Mutations in a helical minibinder against an LpdD-like chaperone-like domain

The target, an LpdD-like chaperone-like domain-containing protein from Selenomonadales, has the sequence: MLSTKITVGSQPYEITAAVTLCGKDVVVAIGGGQAPHVGAAALALPRMSLKNNGVISATASVLCVTGHKEDVITRDAALRMASKLNTTVLVSVGLHLDNATPEDIKRLQANFERLVDKIETWLIKNRG

The starting binder, 89 residues long, has the sequence: NTLRRLQEAAQDQLDLAKSVVSMEKEIAKYAKAVIENAKKGDLEEAKSKAEDVIQDAKLIIETAEVMQELAEKMLELAEEEEEEEEENQ

This is the structural model for those sequences.
Amino acid sequence: MLSTKITVGSQPYEITAAVTLCGKDVVVAIGGGQAPHVGAAALALPRMSLKNNGVISATASVLCVTGHKEDVITRDAALRMASKLNTTVLVSVGLHLDNATPEDIKRLQANFERLVDKIETWLIKNRG
Amino acid sequence: NTLRRLQEAAQDQLDLAKSVVSMEKEIAKYAKAVIENAKKGDLEEAKSKAEDVIQDAKLIIETAEVMQELAEKMLELAEEEEEEEEENQ
Repeated sequence: MLSTKITVGSQPYEITAAVTLCGKDVVVAIGGGQAPHVGAAALALPRMSLKNNGVISATASVLCVTGHKEDVITRDAALRMASKLNTTVLVSVGLHLDNATPEDIKRLQANFERLVDKIETWLIKNRG
Repeated sequence: NTLRRLQEAAQDQLDLAKSVVSMEKEIAKYAKAVIENAKKGDLEEAKSKAEDVIQDAKLIIETAEVMQELAEKMLELAEEEEEEEEENQ
């Protein structure tokens, strides 16, 4: 198994991923803000869409631990990576900022997007 | 087989190219934000958006390096397939 740690941003908007390649399957744990934790987890599986000329898509199962804020971004990240990489992806996300303003949320979202881009680039380089 | 591996590498290259396009669009958005904040004298926010440009530019460089490696792999796979076909003649 091959593993890495990927970090984006700076405090208080720093987000870190622990990424593991388990054969072709991927496990990603993402935490950030003031206290990393697990707020939601999603398991996504790739599938070929017969309606879209064999374009790879994905389906996901989502588990919510507390609150619903991370469930959407966790599901979306898992679906995105599974479809792009055509592999099974398990993602957990826990992001927390006390008294987050709309601007704080925008900054965390931007860093989360960068983190997912970095994860996908690392996986493409190192899988196979 | 070699042809399947070539197709997979080419699909990965296409996906990385699309990611770079998205990152360029983000850079343009953040550069516009620097212009706007500089005009109204909000130096703190202008600096923050300039940092966003730096982060996305670094991502583009990193992605392009992988794209180069992947292009070399595609060429190697294509040459390997050509040799296999010649050996079977």

The site is a largely helical face of the target, where basic residues (Arg107, Arg114, Lys118, Lys125, Arg127) lie among the acidic Glu103 and Asp117 and the uncharged Thr121 and Ile124. Binder helix 1 meets it through Asp12, Leu16 and Met23, and helix 2 through residues from Glu45 to Glu69. All structures and binding changes here are computed, and none is confirmed by measurement. Each round mutates the working design, the best binder so far.

Round 1. Y30H, Q55Y and L59I alter Tyr30, which grazes target Ala110 and Arg114; Gln55, which rests on Arg114; and Leu59, which lies against Arg114 and Lys118. Computed against the starting design, the set is negative for binding, and it is dropped. Tyr55 adds packing on target Val8 and a hydrogen bond to the Gly9 backbone, Ile59 keeps the leucine's partners, and His30 brushes only Arg114. These contacts do not explain the decline.

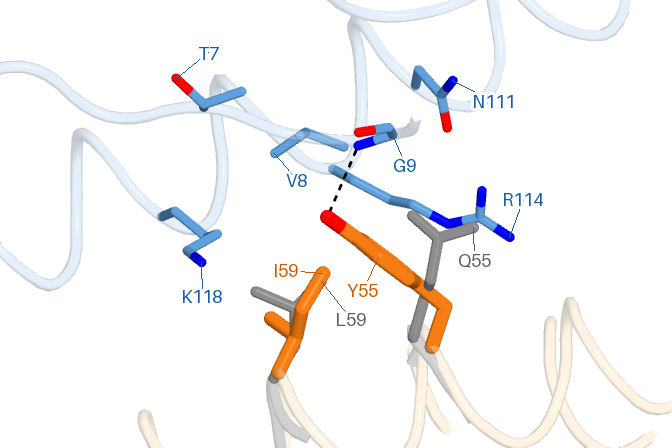
Q55Y and L59I near target Val8, Gly9, Arg114 and Lys118, with old side chains gray, new ones orange and target residues blue. The close-ups each come from a single predicted structure, whose polar contacts are dashed; some don't hold up in repeat predictions, and the text doesn't count them.

Round 2. D12T, K49L and V66P replace Asp12, which packs on target Ile124 and pairs with Arg127; Lys49, which pairs with Glu103; and Val66, which sits on Thr121 and Lys125. Together they push predicted binding sharply downward and are discarded. The variant cannot be placed reliably on the target. Lost charge pairing could be responsible, as could a proline disrupting the backbone hydrogen bonds of helix 2.

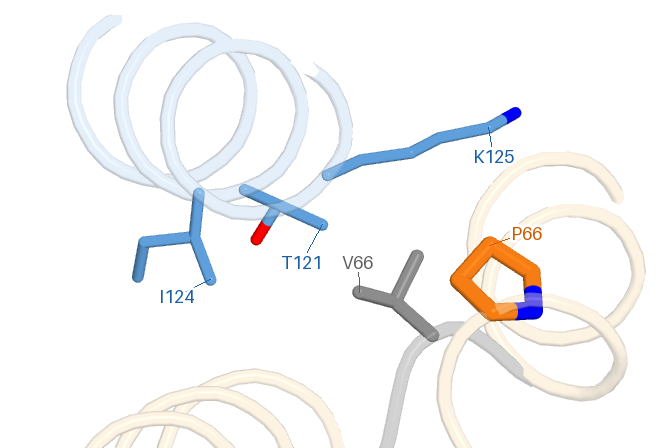
V66P beside target Thr121, Ile124 and Lys125.

Round 3. D12R and E69Q change the acids that form salt bridges with target Arg127 and Lys125, respectively. This variant is predicted to bind far less tightly than the working design and is not kept. Its position on the target is uncertain. Arg12 would bring positive charge toward Arg127, a plausible source of repulsion, although the effect of neutralizing position 69 cannot be separated from it.

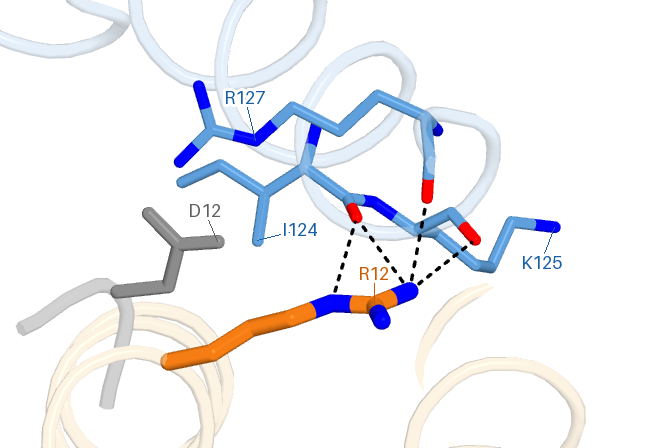
D12R beside target Ile124, Lys125 and Arg127.

Round 4. L16I and E45H alter Leu16, which packs on target Ile124, and Glu45, which lies near the like-charged Glu103. Their modelled effect is to weaken binding greatly, so the working design stands. Ile16 reaches target Thr121 as well as Ile124, and His45 only skims Glu103. The contacts offer no clear cause, though isoleucine branches close to the backbone and may suit this helix less well than leucine.

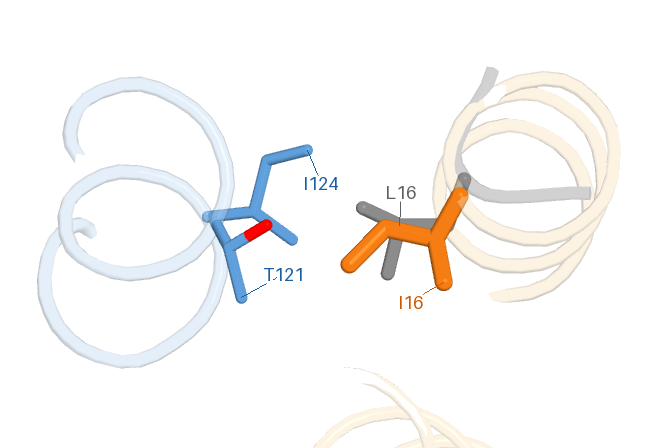
L16I with target Thr121 and Ile124.

Round 5. L16V shortens the side chain on target Ile124, and D52E lengthens the acid paired with Arg114. With these mutations, predicted binding is much poorer, and neither is retained. No dependable complex emerges. Valine shares isoleucine's early branching, while glutamate may place its charge poorly for the arginine; either could contribute.

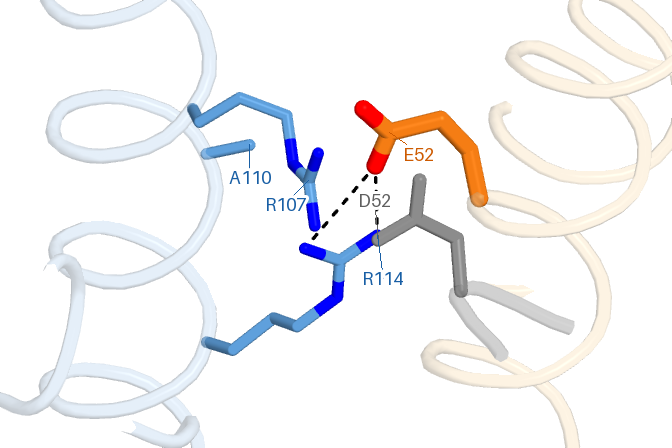
D52E near target Arg107, Ala110 and Arg114.

Round 6. D12E, D56E and E62H modify Asp12, paired with target Arg127; Asp56, paired with Arg114; and Glu62, in marginal contact with Lys118 and Thr121. Computed binding strength seems far lower than for the working design, and the set is rejected. The binding arrangement is unresolved. Both aspartate replacements preserve charge, so side-chain length may matter, but losing the acid at position 62 could also be the cause.

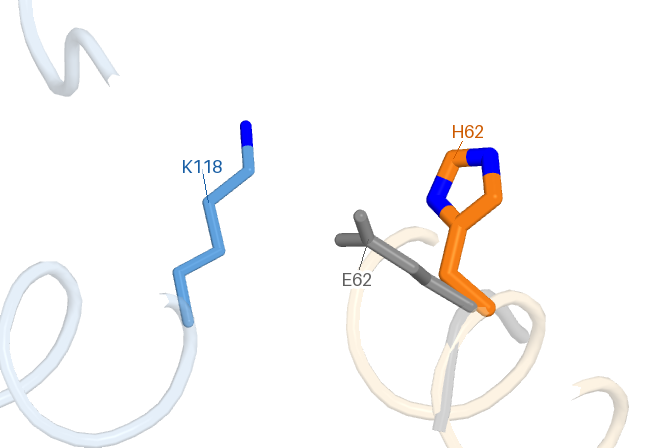
E62H near target Lys118, with the variant superposed on the earlier design's pose.

Round 7. D12S, K49R and E62A affect the binder's salt bridges to target Arg127 and Glu103 and its light touch on Lys118 and Thr121. Computed against the working design, the combination is strongly negative for binding and goes no further. The model finds no convincing placement. Arg49 remains positive, but Ser12 and Ala62 remove negative charge opposite basic target residues, which may reduce attraction.

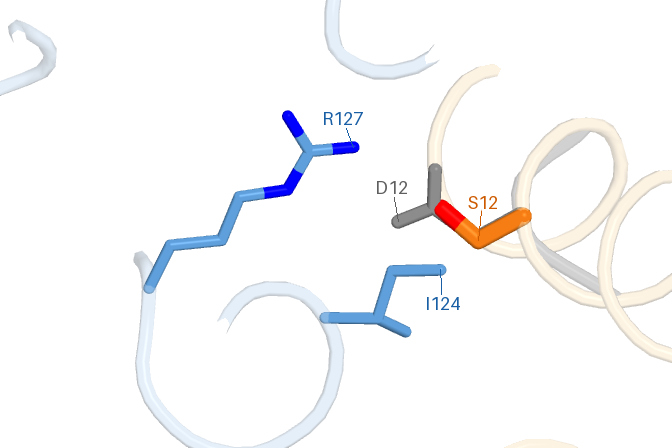
D12S near target Ile124 and Arg127, overlaid on the earlier design's pose.

Round 8. Q11R, S48A and Q55E change Gln11, which has no persistent target contact; Ser48, which grazes target Arg107; and Gln55, which rests on Arg114. They move predicted binding essentially nowhere, and the working design is unchanged. Arg11 brushes target Ile56, Lys84 and Asn86, while Ala48 and Glu55 keep their predecessors' contacts. Glu55 forms no salt bridge, suggesting that an acid merely placed near an arginine need not help.

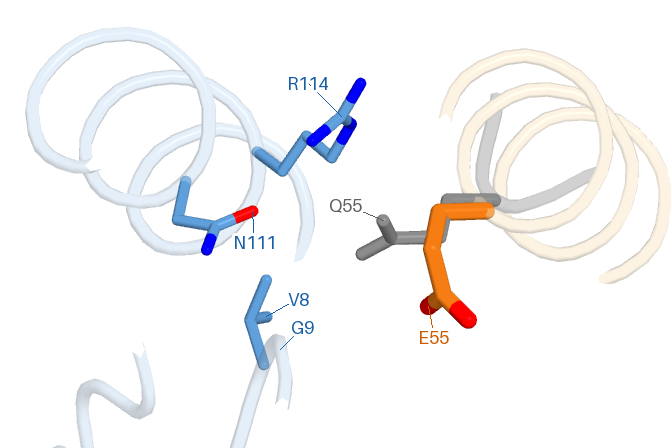
Q55E among target Val8, Gly9, Asn111 and Arg114.

Round 9. D12E and E62A revisit the aspartate on target Ile124 and Arg127 and the glutamate at the edge of Lys118 and Thr121. The variant is expected to bind much less tightly than the working design and is set aside. Its docking is again uncertain. This result and round 6 show that the decline can occur without D56E, but they cannot apportion it between positions 12 and 62.

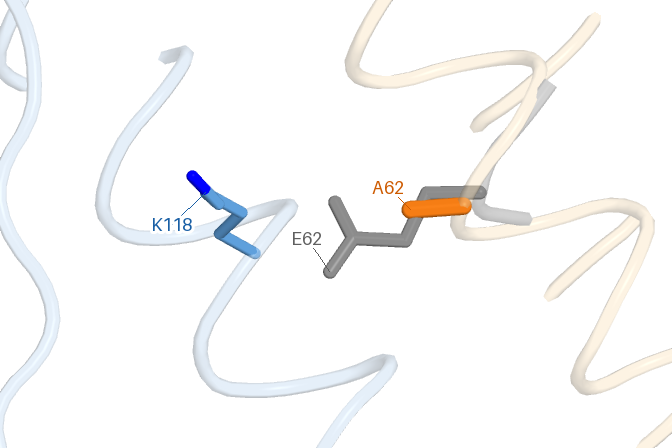
E62A near target Lys118, with the variant placed on the earlier design's pose.

Round 10. D15S and E69F replace Asp15, which just reaches target Lys84, and Glu69, which forms a salt bridge with Lys125. Their predicted effect is to strengthen binding, and both enter the working design. Ser15 still only grazes Lys84, while Phe69 packs on Lys125. Lysine has a hydrocarbon stem, and covering it with a phenyl ring may be worth more than an exposed salt bridge, although D15S could share the credit.

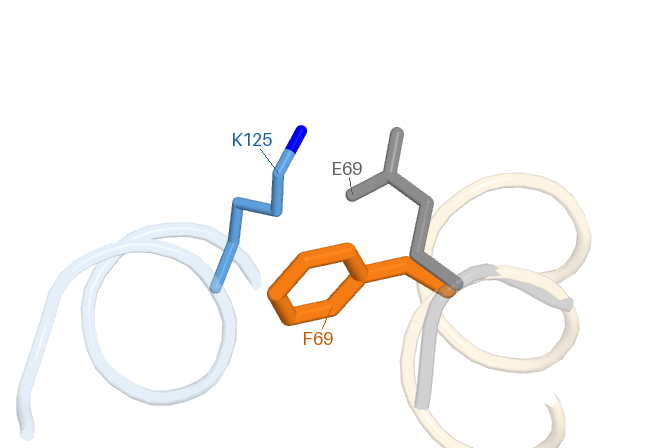
E69F beside target Lys125.

Round 11. E45D, L59F and F69M act on Glu45, which now pairs with target Arg107 while remaining near Glu103; Leu59, which packs on Arg114, Asp117 and Lys118; and Phe69, on Lys125. If these are made, modelled binding is far poorer, so none is adopted. Asp45 hardly reaches Arg107, Met69 only skims Ile124 and Lys125, and Phe59 trades Arg114 for Thr121. Elsewhere, binder Leu16 gains packing on target Thr121 and binder Glu26 on Arg114. Binder Gln55 leaves Arg114 for the Gly9 backbone, and binder Glu62 loses a salt bridge it had formed with Lys118. The spread of changes suggests that the binder shifts into a poorer fit.

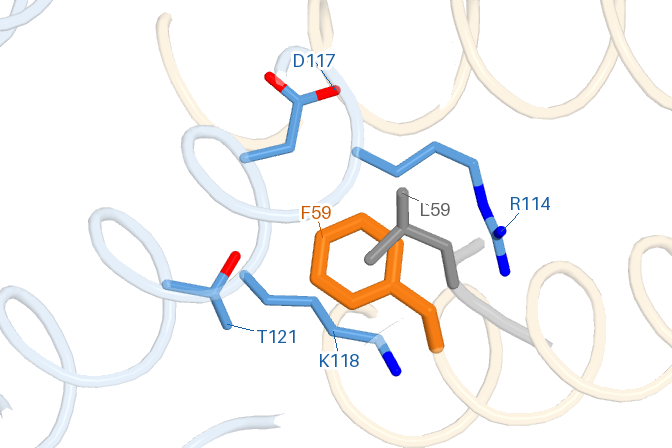
L59F among target Arg114, Asp117, Lys118 and Thr121.

Round 12. L59F and L70Y put aromatic rings in place of Leu59, on target Arg114, Asp117 and Lys118, and Leu70, which now lies against Ile124. Predicted binding strength is much lower than for the working design, and both leucines stay. No trustworthy pose is obtained. The rings may be too bulky for these positions, consistent with the rearrangement that accompanies Phe59 in round 11.

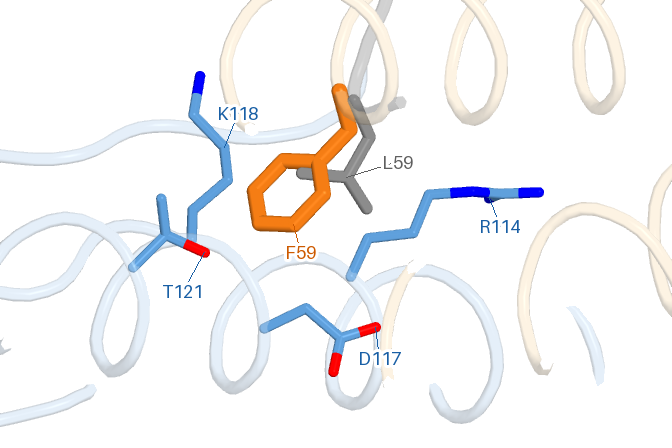
L59F near target Arg114, Asp117, Lys118 and Thr121, superposed on the earlier design's pose.

Round 13. V66S and F69E exchange Val66, on target Thr121 and Lys125, and Phe69, on Lys125, for polar residues. Computed against the working design, the pair is heavily negative for binding and is discarded. The binder has no well-defined placement. Since the starting design forms a complex with Glu69, the additional loss of the valine's nonpolar surface is a reasonable suspect.

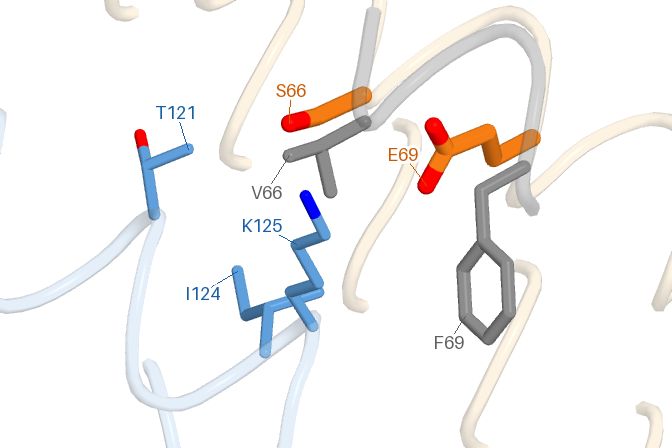
V66S and F69E with target Thr121, Ile124 and Lys125.

Round 14. S48N, D52H and E62W alter Ser48, which grazes target Arg107, and Asp52 and Glu62, which pair with Arg114 and Lys118. They drive predicted binding steeply downward and are not carried forward. The complex cannot be modelled with confidence. Removing acids opposite this basic stretch probably costs attraction, and tryptophan may add crowding.

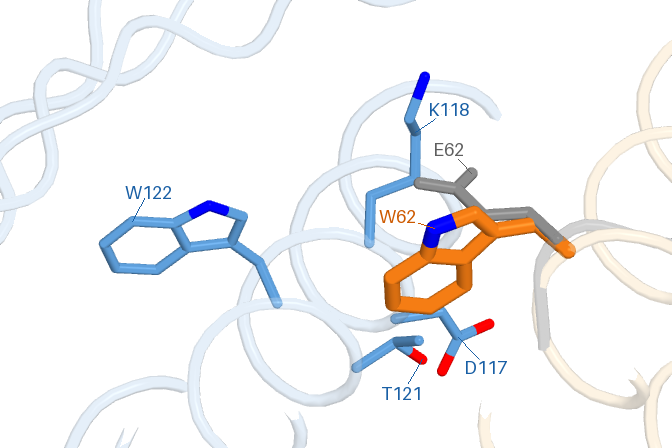
E62W near target Asp117, Lys118, Thr121 and Trp122, overlaid on the earlier design's pose.

Round 15. D56Y and F69Y place tyrosines at Asp56, paired with target Arg114, and Phe69, packed on Lys125. The variant is computed to bind far less tightly than the working design and is rejected. Both tyrosines pack on those same partners, and binder Thr63 gains a hydrogen bond to target Thr121. However, position 56 loses its salt bridge, as does binder Lys49 with target Glu103. Packing on Arg114 seems a poor substitute for charge pairing here, though the added hydroxyl at position 69 may also matter.

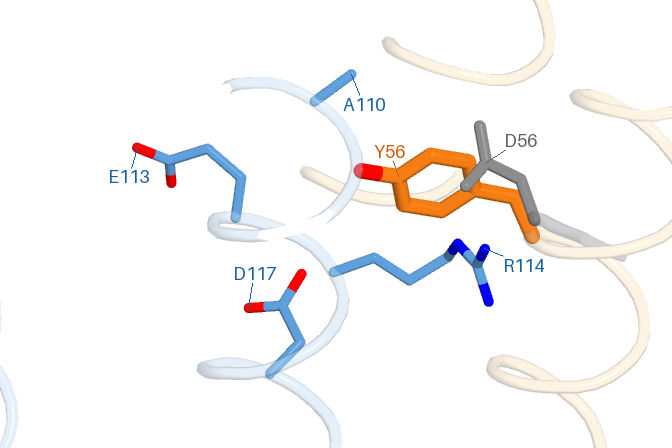
D56Y near target Ala110, Glu113, Arg114 and Asp117.

Round 16. S15N, K18E and M23R change Ser15, which brushes target Lys84; Lys18, which has no lasting target contact; and Met23, which rests on Asp117. Their modelled effect is to strengthen binding, and all three join the working design. Asn15 hydrogen-bonds to the Lys84 backbone, and Arg23 forms a salt bridge with Asp117 while packing against the like-charged Arg114. Glu18 stays clear of the target, and binder Leu16 gains packing on target Thr121. The new polar pairings plausibly outweigh the repulsion between arginines, but no mutation is tested alone.

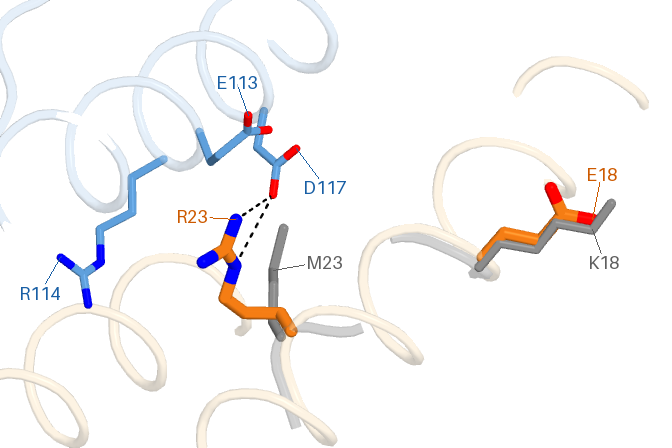
M23R and K18E, shown with target Glu113, Arg114 and Asp117.

Round 17. D12Q, L16I and F69W modify Asp12, on target Ile124 and Arg127; Leu16, on Thr121 and Ile124; and Phe69, on Lys125. With this set, binding is predicted to be poorer, and the working design holds. Gln12 keeps the packing but loses the salt bridge, Ile16 only skims Ile124, and Trp69 still lies on Lys125. Binder Ser19 gains a hydrogen bond to target Lys84, apparently too little to offset the looser hold around Ile124 and Arg127.

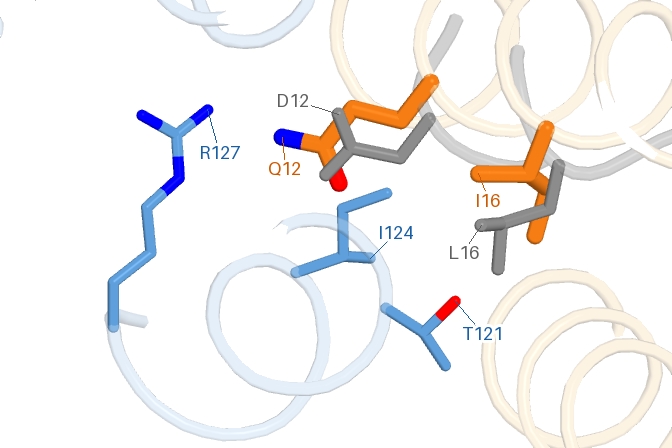
D12Q and L16I beside target Thr121, Ile124 and Arg127.

Round 18. E24A, S48F and T63I replace Glu24, which makes no regular target contact, and Ser48 and Thr63, which lightly touch target Arg107 and Thr121, respectively. Computed binding strength seems higher than for the working design, and all three are kept. Phe48 packs on Arg107, while Ala24 remains out of contact and Ile63 still only grazes Thr121. Binder Arg23 stops packing on target Arg114. A ring lying against the arginine is the most visible explanation, although the other mutations may contribute.

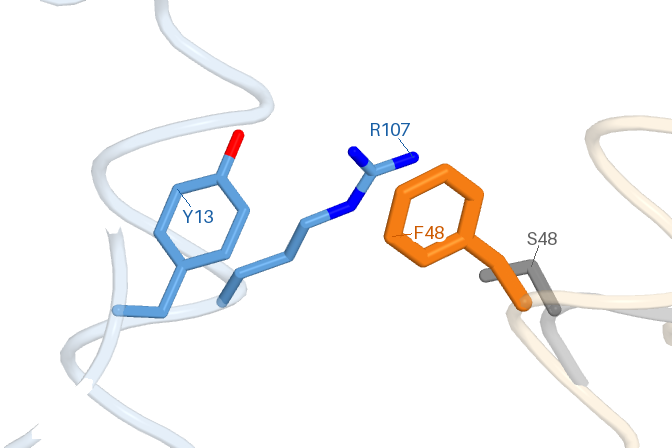
S48F with target Tyr13 and Arg107.

Round 19. F48Q, L59D and I63N introduce polar residues at Phe48, on target Arg107; Leu59, on Arg114 and Lys118; and Ile63, at the edge of Thr121. Computed against the working design, the set is strongly negative for binding and is dropped. Asp59 forms salt bridges with Arg114 and Lys118, and Asn63 hydrogen-bonds to Thr121, but Gln48 hardly reaches Arg107. Binder Glu45 moves away from target Glu103 and loses its pairing with Arg107, and binder Asp52 loses its pairing with Arg114. The new polar contacts probably fail to repay the lost nonpolar cover and the displaced salt bridges.

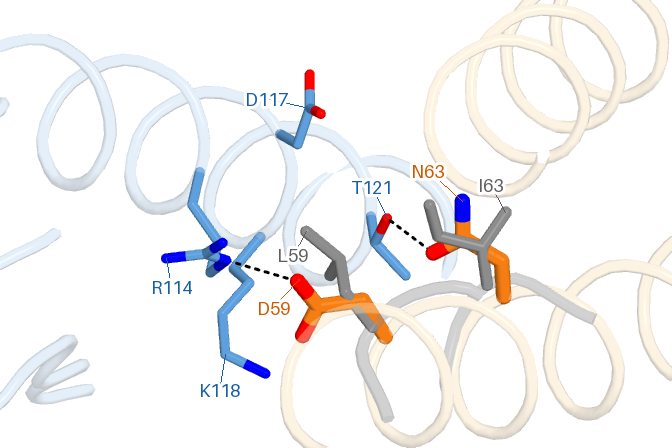
L59D and I63N among target Arg114, Asp117, Lys118 and Thr121.

The best design overall comes from round 18 and has the sequence: NTLRRLQEAAQDQLNLAESVVSRAKEIAKYAKAVIENAKKGDLEEAKFKAEDVIQDAKLIIEIAEVMQFLAEKMLELAEEEEEEEEENQ

It differs from the start by D15N, K18E, M23R, E24A, S48F, T63I and E69F. It is predicted to bind far better, and its interface is modelled with confidence.

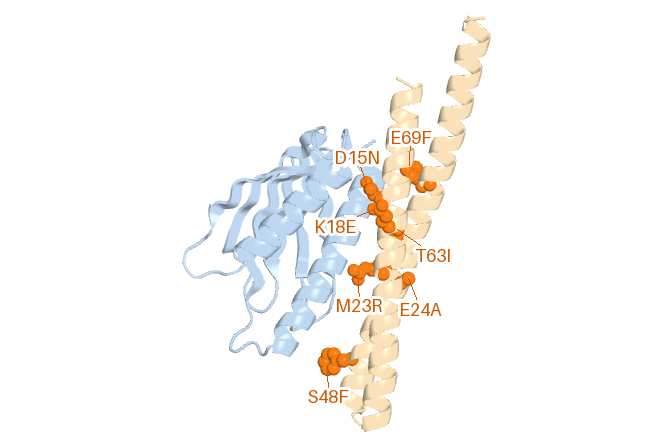
The final complex, with the target pale blue, the binder pale orange and side chains that differ from the start as orange spheres.

Because the mutations come in groups, preferences at single positions remain inferences. The predictions favor a binder that matches the target's charges: Asp12 opposite target Arg127, Asp52 and Asp56 opposite Arg114, Glu62 opposite Lys118, and Glu45 opposite Arg107. Binder Lys49 and Arg23 answer the target's Glu103 and Asp117, and binder Asn15 offers an amide to the backbone of target Lys84.

Between these polar contacts, the predictions favor aliphatic side chains: Leu16 on target Thr121 and Ile124, Leu59 on Arg114 and Lys118, Val66 on Thr121 and Lys125, and Leu70 on Ile124. Toward the ends of the helix 2 contact strip, they favor phenylalanine at binder positions 48 and 69, against target Arg107 and Lys125.

The predictions argue against replacing binder Asp12, Asp52 or Asp56, even with glutamate, and against removing the acid at position 62. They also disfavor variants with isoleucine or valine at 16, a ring or a charge at 59, or proline or serine at 66. An added hydrogen bond or salt bridge is no assurance of better predicted binding when existing packing or charge pairs are lost with it.